Interviewer: The site on Autophagy-related protein 8 from Schizosaccharomyces pombe includes the chain's very first residue, a methionine. Our binder is an antibody Fv.

The target sequence is MRSQFKDDFSFEKRKTESQRIREKYPDRIPVICEKVDKSDIAAIDKKKYLVPSDLTVGQFVYVIRKRIKLSPEKAIFIFIDEILPPTAALMSTIYEEHKSEDGFLYITYSGENTFG

The starting design is VH: EVQLLESGGGLVQPGGSLRLSCAASGFTFSKYSMSWVRQAPGKGLEWVSSIYNIHGHTYYADSVKGRFTISRDNSKNTLYLQMNSLRAEDTAVYYCARLGASKGGNHNAMDVWGQGTTVTVSS VL: QAVLTQPASLSASPGASASLTCTLRSGINVGDFYIYWYQQKPGSPPQYLLRYRTDSVKQQGSGVPSRFSGSKDASANAGILLISGLQSEDEADYYCMIRRDHDRVFGGGTKLTVL

How should I read the comparisons?

Designer: Every structure and outcome here is a computational prediction, with no laboratory measurement behind it. Each round compares one substitution with the reference, the best design so far. H: and L: mark the binder's heavy and light chains, and target residues have no prefix. Numbering runs sequentially along each chain rather than following an antibody scheme.

Interviewer: What does L:D101->W do in CDR-L3?

Designer: It ranks far lower. The aspartate forms a salt bridge with K6, and its backbone hydrogen-bonds to the target's E101. With tryptophan, the binder has no reliable placement, so its contacts can't be read. Losing the charge pair and adding bulk may outweigh any relief from the like charge on E101.

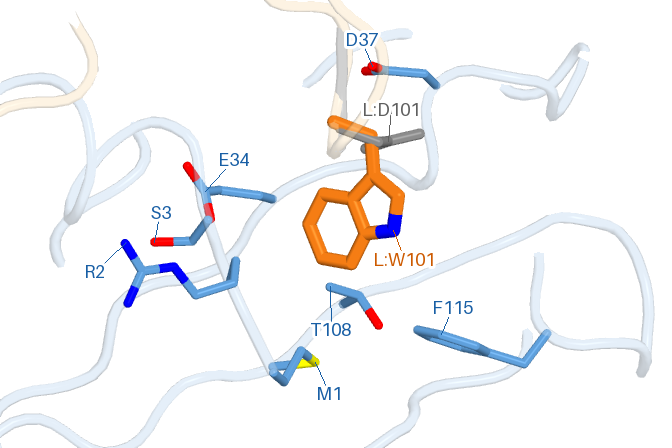
L:D101->W, with the old binder laid onto the new pose, shows the old side chain in gray, the new in orange, and target residues including M1, R2, D37 and F115 in blue. These views use one predicted model apiece and draw its polar contacts as dashes; the description keeps to bonds found in a majority of the models.

Interviewer: And H:H57->I, in CDR-H2?

Designer: That comes out far behind in the prediction. Histidine rests against M1 and hydrogen-bonds to its backbone. An isoleucine side chain cannot make that bond, which may be why the modelled complex becomes uncertain.

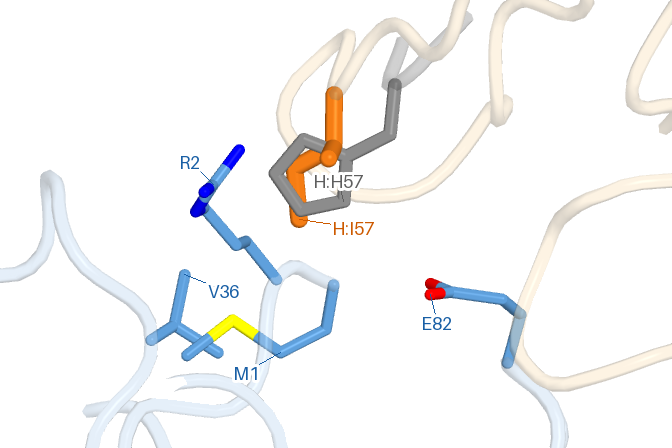
H:H57->I is shown with target residues M1, R2, V36 and E82.

Interviewer: How about H:N53->S in the same loop?

Designer: It ranks about level, so the reference stays. Both side chains lie against F115. Next door, H:I54 trades its backbone hydrogen bond to T114 for backbone bonds with F115 and G116, while H:K31 also reaches F115. The rearrangement brings no clear advantage.

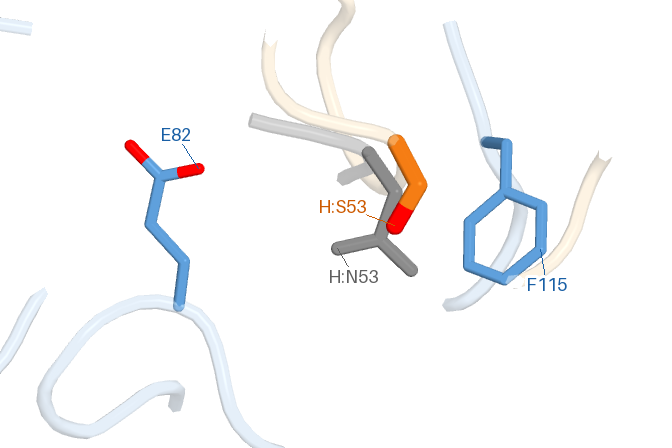
H:N53->S appears beside target residues E82 and F115.

Interviewer: What happens with its neighbor, H:I54->K?

Designer: It probably ranks lower. Isoleucine touches F79, E82 and F115. Lysine keeps E82 and F115, reaches G116 and hydrogen-bonds to the F115 backbone, but leaves F79. The binder also shifts, separating H:H55 from V36 and H:Y52 from E82. A hydrophobic side chain seems the better partner for the F79 ring.

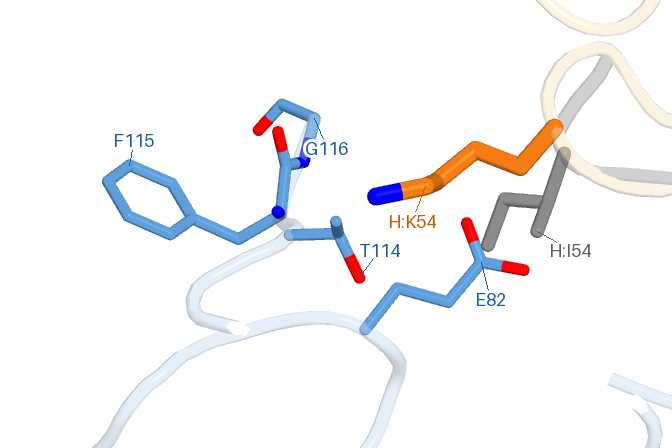
H:I54->K is drawn with target residues E82, T114, F115 and G116, the old binder overlaid on the new pose.

Interviewer: One position along, what about H:H55->S?

Designer: The design falls far behind. Histidine sits against the hydrophobic V36 and F79, whereas the serine variant yields no trustworthy arrangement of the complex. Serine is presumably too small to cover that patch.

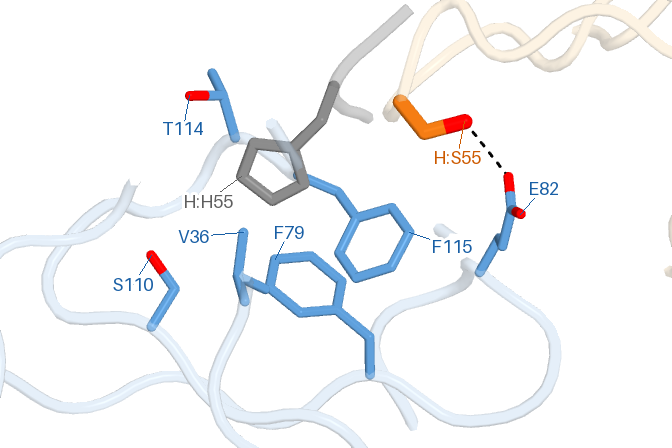
H:H55->S is shown among target residues including V36, F79, S110 and F115.

Interviewer: Over in CDR-L1, how does L:Y34->H fare?

Designer: It ranks far higher and becomes the reference. Tyrosine simply leans on E97, while histidine hydrogen-bonds to that helix residue's backbone. The smaller ring plausibly puts a donor at a better distance. Elsewhere, H:I54 gains contact with I83 and loses its bond to T114, and L:H102 meets E82.

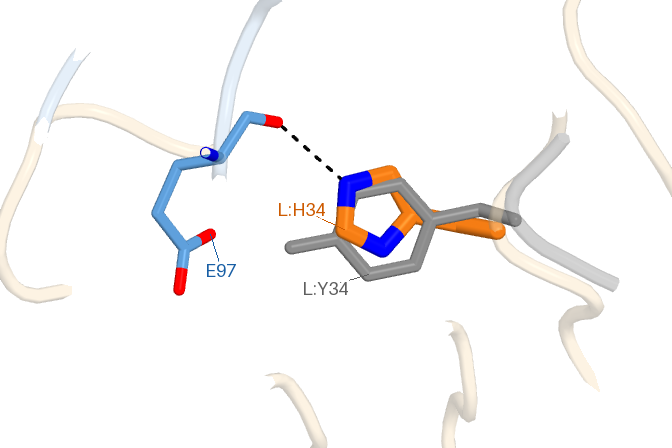
L:Y34->H appears next to target residue E97.

Interviewer: What comes of H:H57->N in CDR-H2?

Designer: It comes out behind. In this reference, histidine touches M1 and E82 and hydrogen-bonds to E82. Asparagine stays against M1 and bonds to its backbone, but lets go of E82. The binder shifts, and H:Y59 and L:H102 lose E82 too, though H:I54 picks it up. Polarity alone apparently doesn't replace histidine.

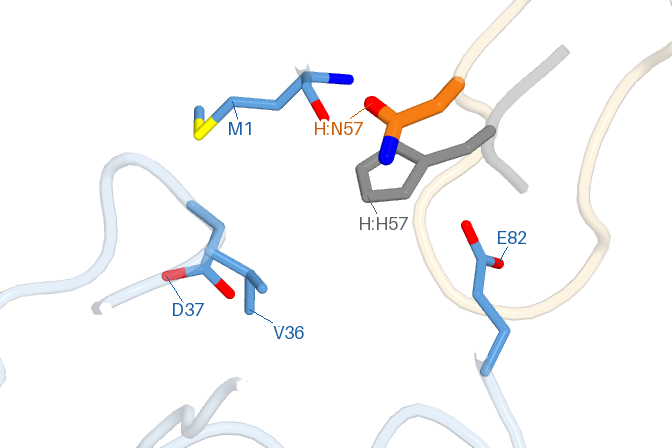
H:H57->N is drawn with target residues M1, V36, D37 and E82.

Interviewer: And H:H55->F, in that loop?

Designer: This ranks higher and is carried forward alongside L:H34. Histidine contacts V36, F79 and F115 here. Phenylalanine keeps V36 and F79 and reaches S110 in place of F115. A larger, nonpolar ring likely suits this hydrophobic surface better, which also fits the serine result.

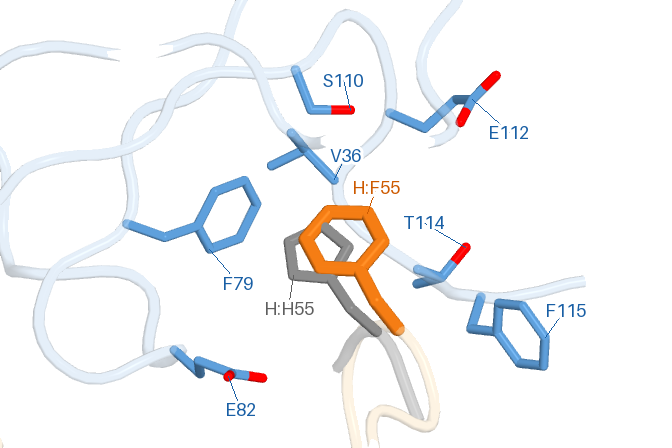
H:H55->F sits among target residues including V36, F79, S110 and F115.

Interviewer: Staying in CDR-H2, where does H:H57->L land?

Designer: Far behind the reference. Leucine retains M1 but gives up the contact and hydrogen bond with E82. H:Y59 also loses its bond to E82, and H:F55 leaves S110. Since isoleucine and leucine both fall further behind their references than asparagine does, I infer that hydrogen bonding matters here.

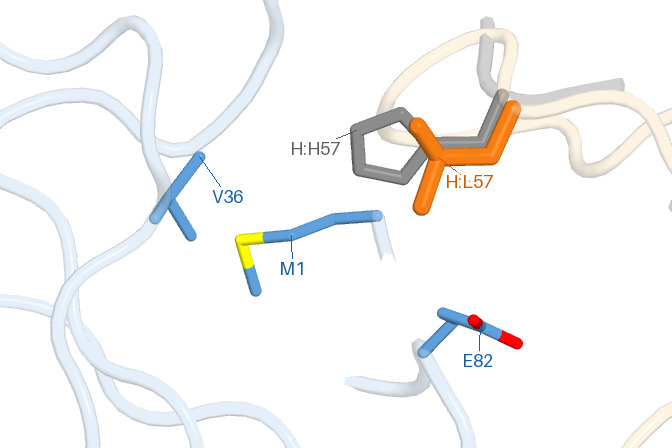
H:H57->L is shown near target residues M1, V36 and E82.

Interviewer: What about a framework substitution, L:R51->Y?

Designer: It ranks lower. Arginine makes a salt bridge with E97, while neutral tyrosine finds no lasting contact with the target. The bond from L:H34 to the E97 backbone disappears as well, suggesting that this framework residue helps hold the light chain against the acidic helix.

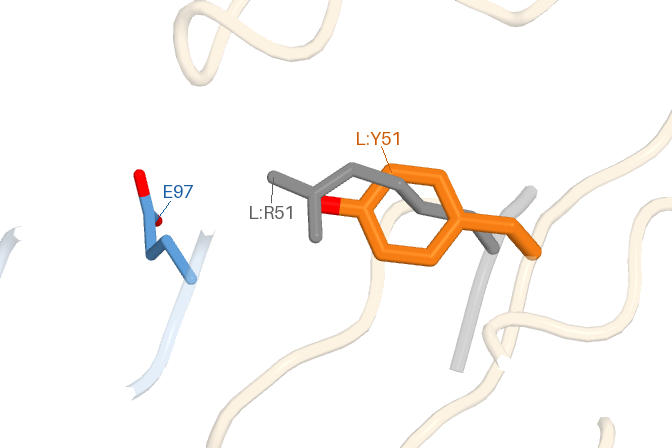
L:R51->Y is drawn beside target residue E97.

Interviewer: How does H:N106->A in CDR-H3 compare?

Designer: It is roughly a tie, and the reference stands. Asparagine only grazes I83, E97 and H98, and alanine has no consistent contact. Neighboring H:H107 moves from I83 to E97 and H98, hydrogen-bonding to E97. The asparagine seems to contribute little, or its neighbor compensates.

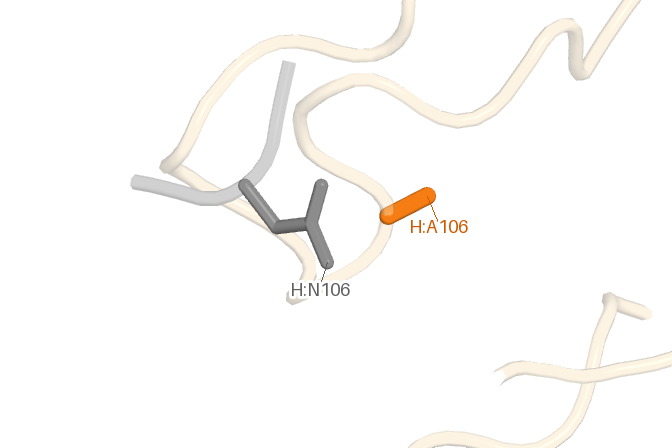
H:N106->A is shown with the old binder laid onto the new pose and no target residue near enough to draw.

Interviewer: And L:D32->G in CDR-L1?

Designer: The prediction puts it behind. Aspartate forms a salt bridge with K15 and rests against E101. Glycine, lacking a side chain, loses the bridge and only brushes E101. A new salt bridge between L:D101 and R2 apparently doesn't make up the difference.

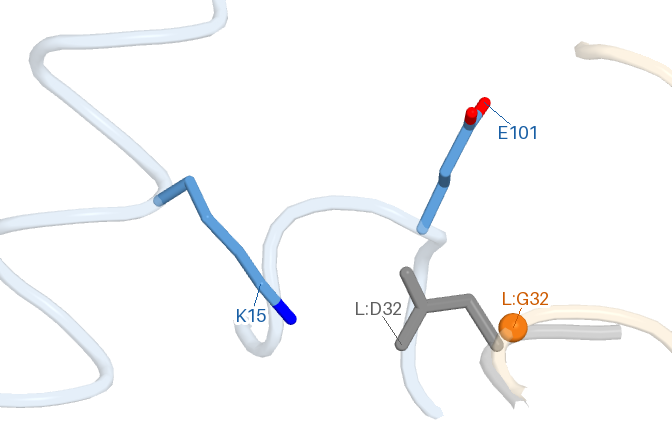
L:D32->G appears with target residues K15 and E101.

Interviewer: What does H:N106->Y do in CDR-H3?

Designer: It probably comes out behind. Tyrosine settles against E97 and H98, which asparagine hardly reaches, and H:H57 gains a hydrogen bond to the M1 backbone. These added contacts don't explain the result.

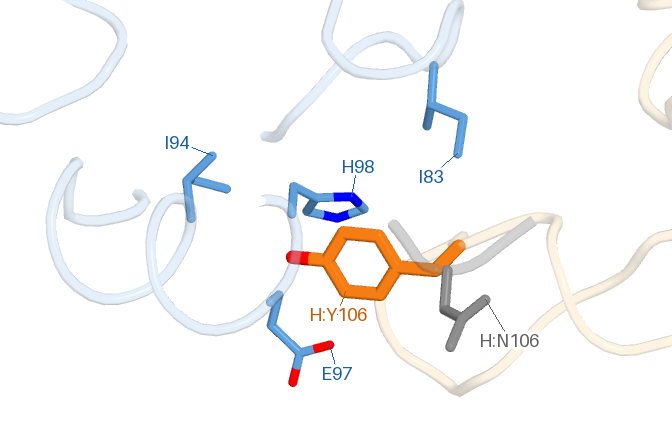
H:N106->Y is drawn with target residues I83, I94, E97 and H98.

Interviewer: Back in CDR-H2, how does H:F55->V turn out?

Designer: It ranks far lower. Phenylalanine covers V36, F79 and S110. Valine keeps F79 but otherwise touches M1, E82 and F115, and H:I54 loses both F79 and its backbone bond with F115. Given the histidine and serine results, this position seems to need a broad, flat ring, with hydrophobicity alone being insufficient.

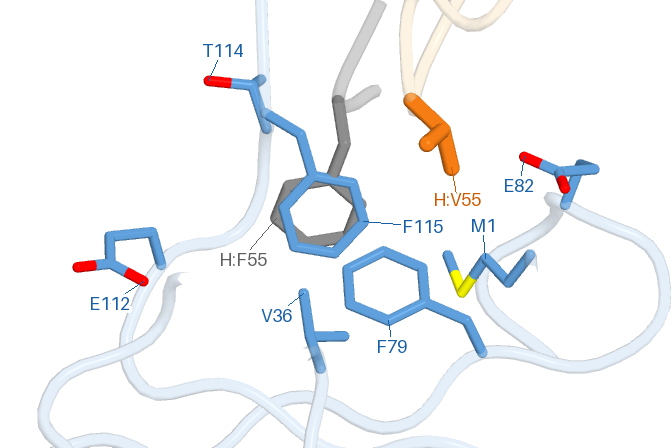
H:F55->V is shown among target residues including M1, V36, F79, E82 and F115.

Interviewer: In CDR-L2, what is the effect of L:V57->K?

Designer: That variant ranks lower. Valine lies against E96 and E97, and lysine exchanges this for a salt bridge with E97. Meanwhile, L:H34 loses its bond to the E97 backbone, and L:D32 parts from K15 and E101. The new charge pair may cost more in surrounding contacts than it returns.

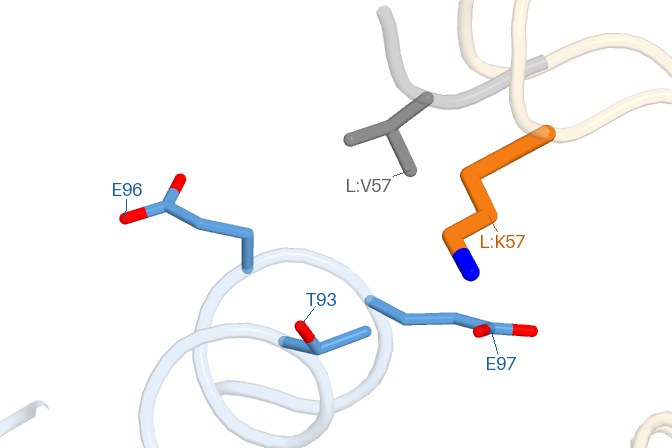
L:V57->K appears beside target residues T93, E96 and E97.

Interviewer: And L:V57->L at the same position?

Designer: It comes out slightly ahead and becomes the reference. Leucine touches E96 and E97 just as valine does, while L:D32 no longer rests against E101. The longer side chain may fit the glutamates' carbon stems a little better, though the contacts don't establish that.

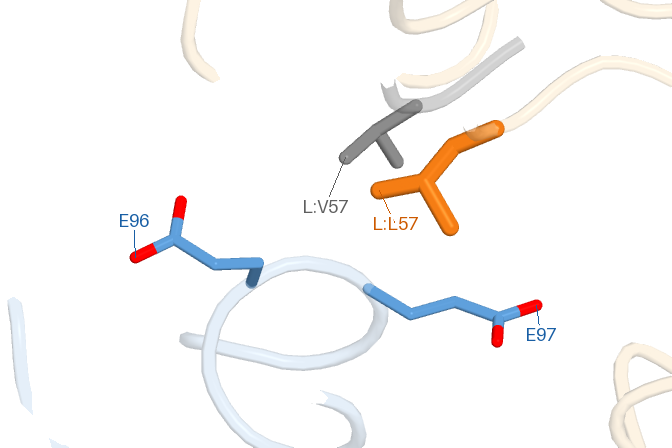
L:V57->L is drawn with target residues E96 and E97.

Interviewer: Which design ranks highest overall?

Designer: The one combining L:Y34->H, H:H55->F and L:V57->L. It comes out far ahead of the start, and its interface is predicted with confidence.

Its sequence is VH: EVQLLESGGGLVQPGGSLRLSCAASGFTFSKYSMSWVRQAPGKGLEWVSSIYNIFGHTYYADSVKGRFTISRDNSKNTLYLQMNSLRAEDTAVYYCARLGASKGGNHNAMDVWGQGTTVTVSS VL: QAVLTQPASLSASPGASASLTCTLRSGINVGDFHIYWYQQKPGSPPQYLLRYRTDSLKQQGSGVPSRFSGSKDASANAGILLISGLQSEDEADYYCMIRRDHDRVFGGGTKLTVL

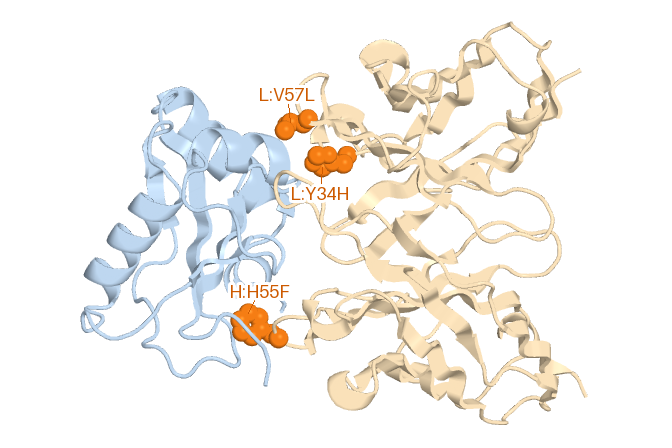
The whole final complex shows the target in pale blue and the binder in pale orange, with side chains that differ from the start as orange spheres.

Interviewer: So what does this target want from a binder?

Designer: The predictions favor hydrophobic cover around F79, with hydrogen bonds at its edge. That means an aromatic ring, preferably H:F55, against V36, F79 and S110, and probably a nonpolar H:I54 beside it. H:H57 is best kept as histidine, which in the final model touches M1 and hydrogen-bonds to D37 and E82.

At the acidic helix, they favor L:H34 bonding to the E97 backbone, L:R51 pairing with that residue's charge, and an aliphatic side chain against E96 and E97, with L:L57 narrowly preferred. They also favor keeping the aspartates L:D101, which pairs with K6, and L:D32, although its bridge to K15 is not among the final model's contacts.

Avoid small side chains in place of H:F55, aliphatic ones in place of H:H57, and lysine in place of L:L57. Trading away the existing salt bridges ranks lower wherever it is tried. H:N53 tolerates serine and H:N106 tolerates alanine, but the probable setback with H:N106->Y suggests that extra contact need not improve predicted binding.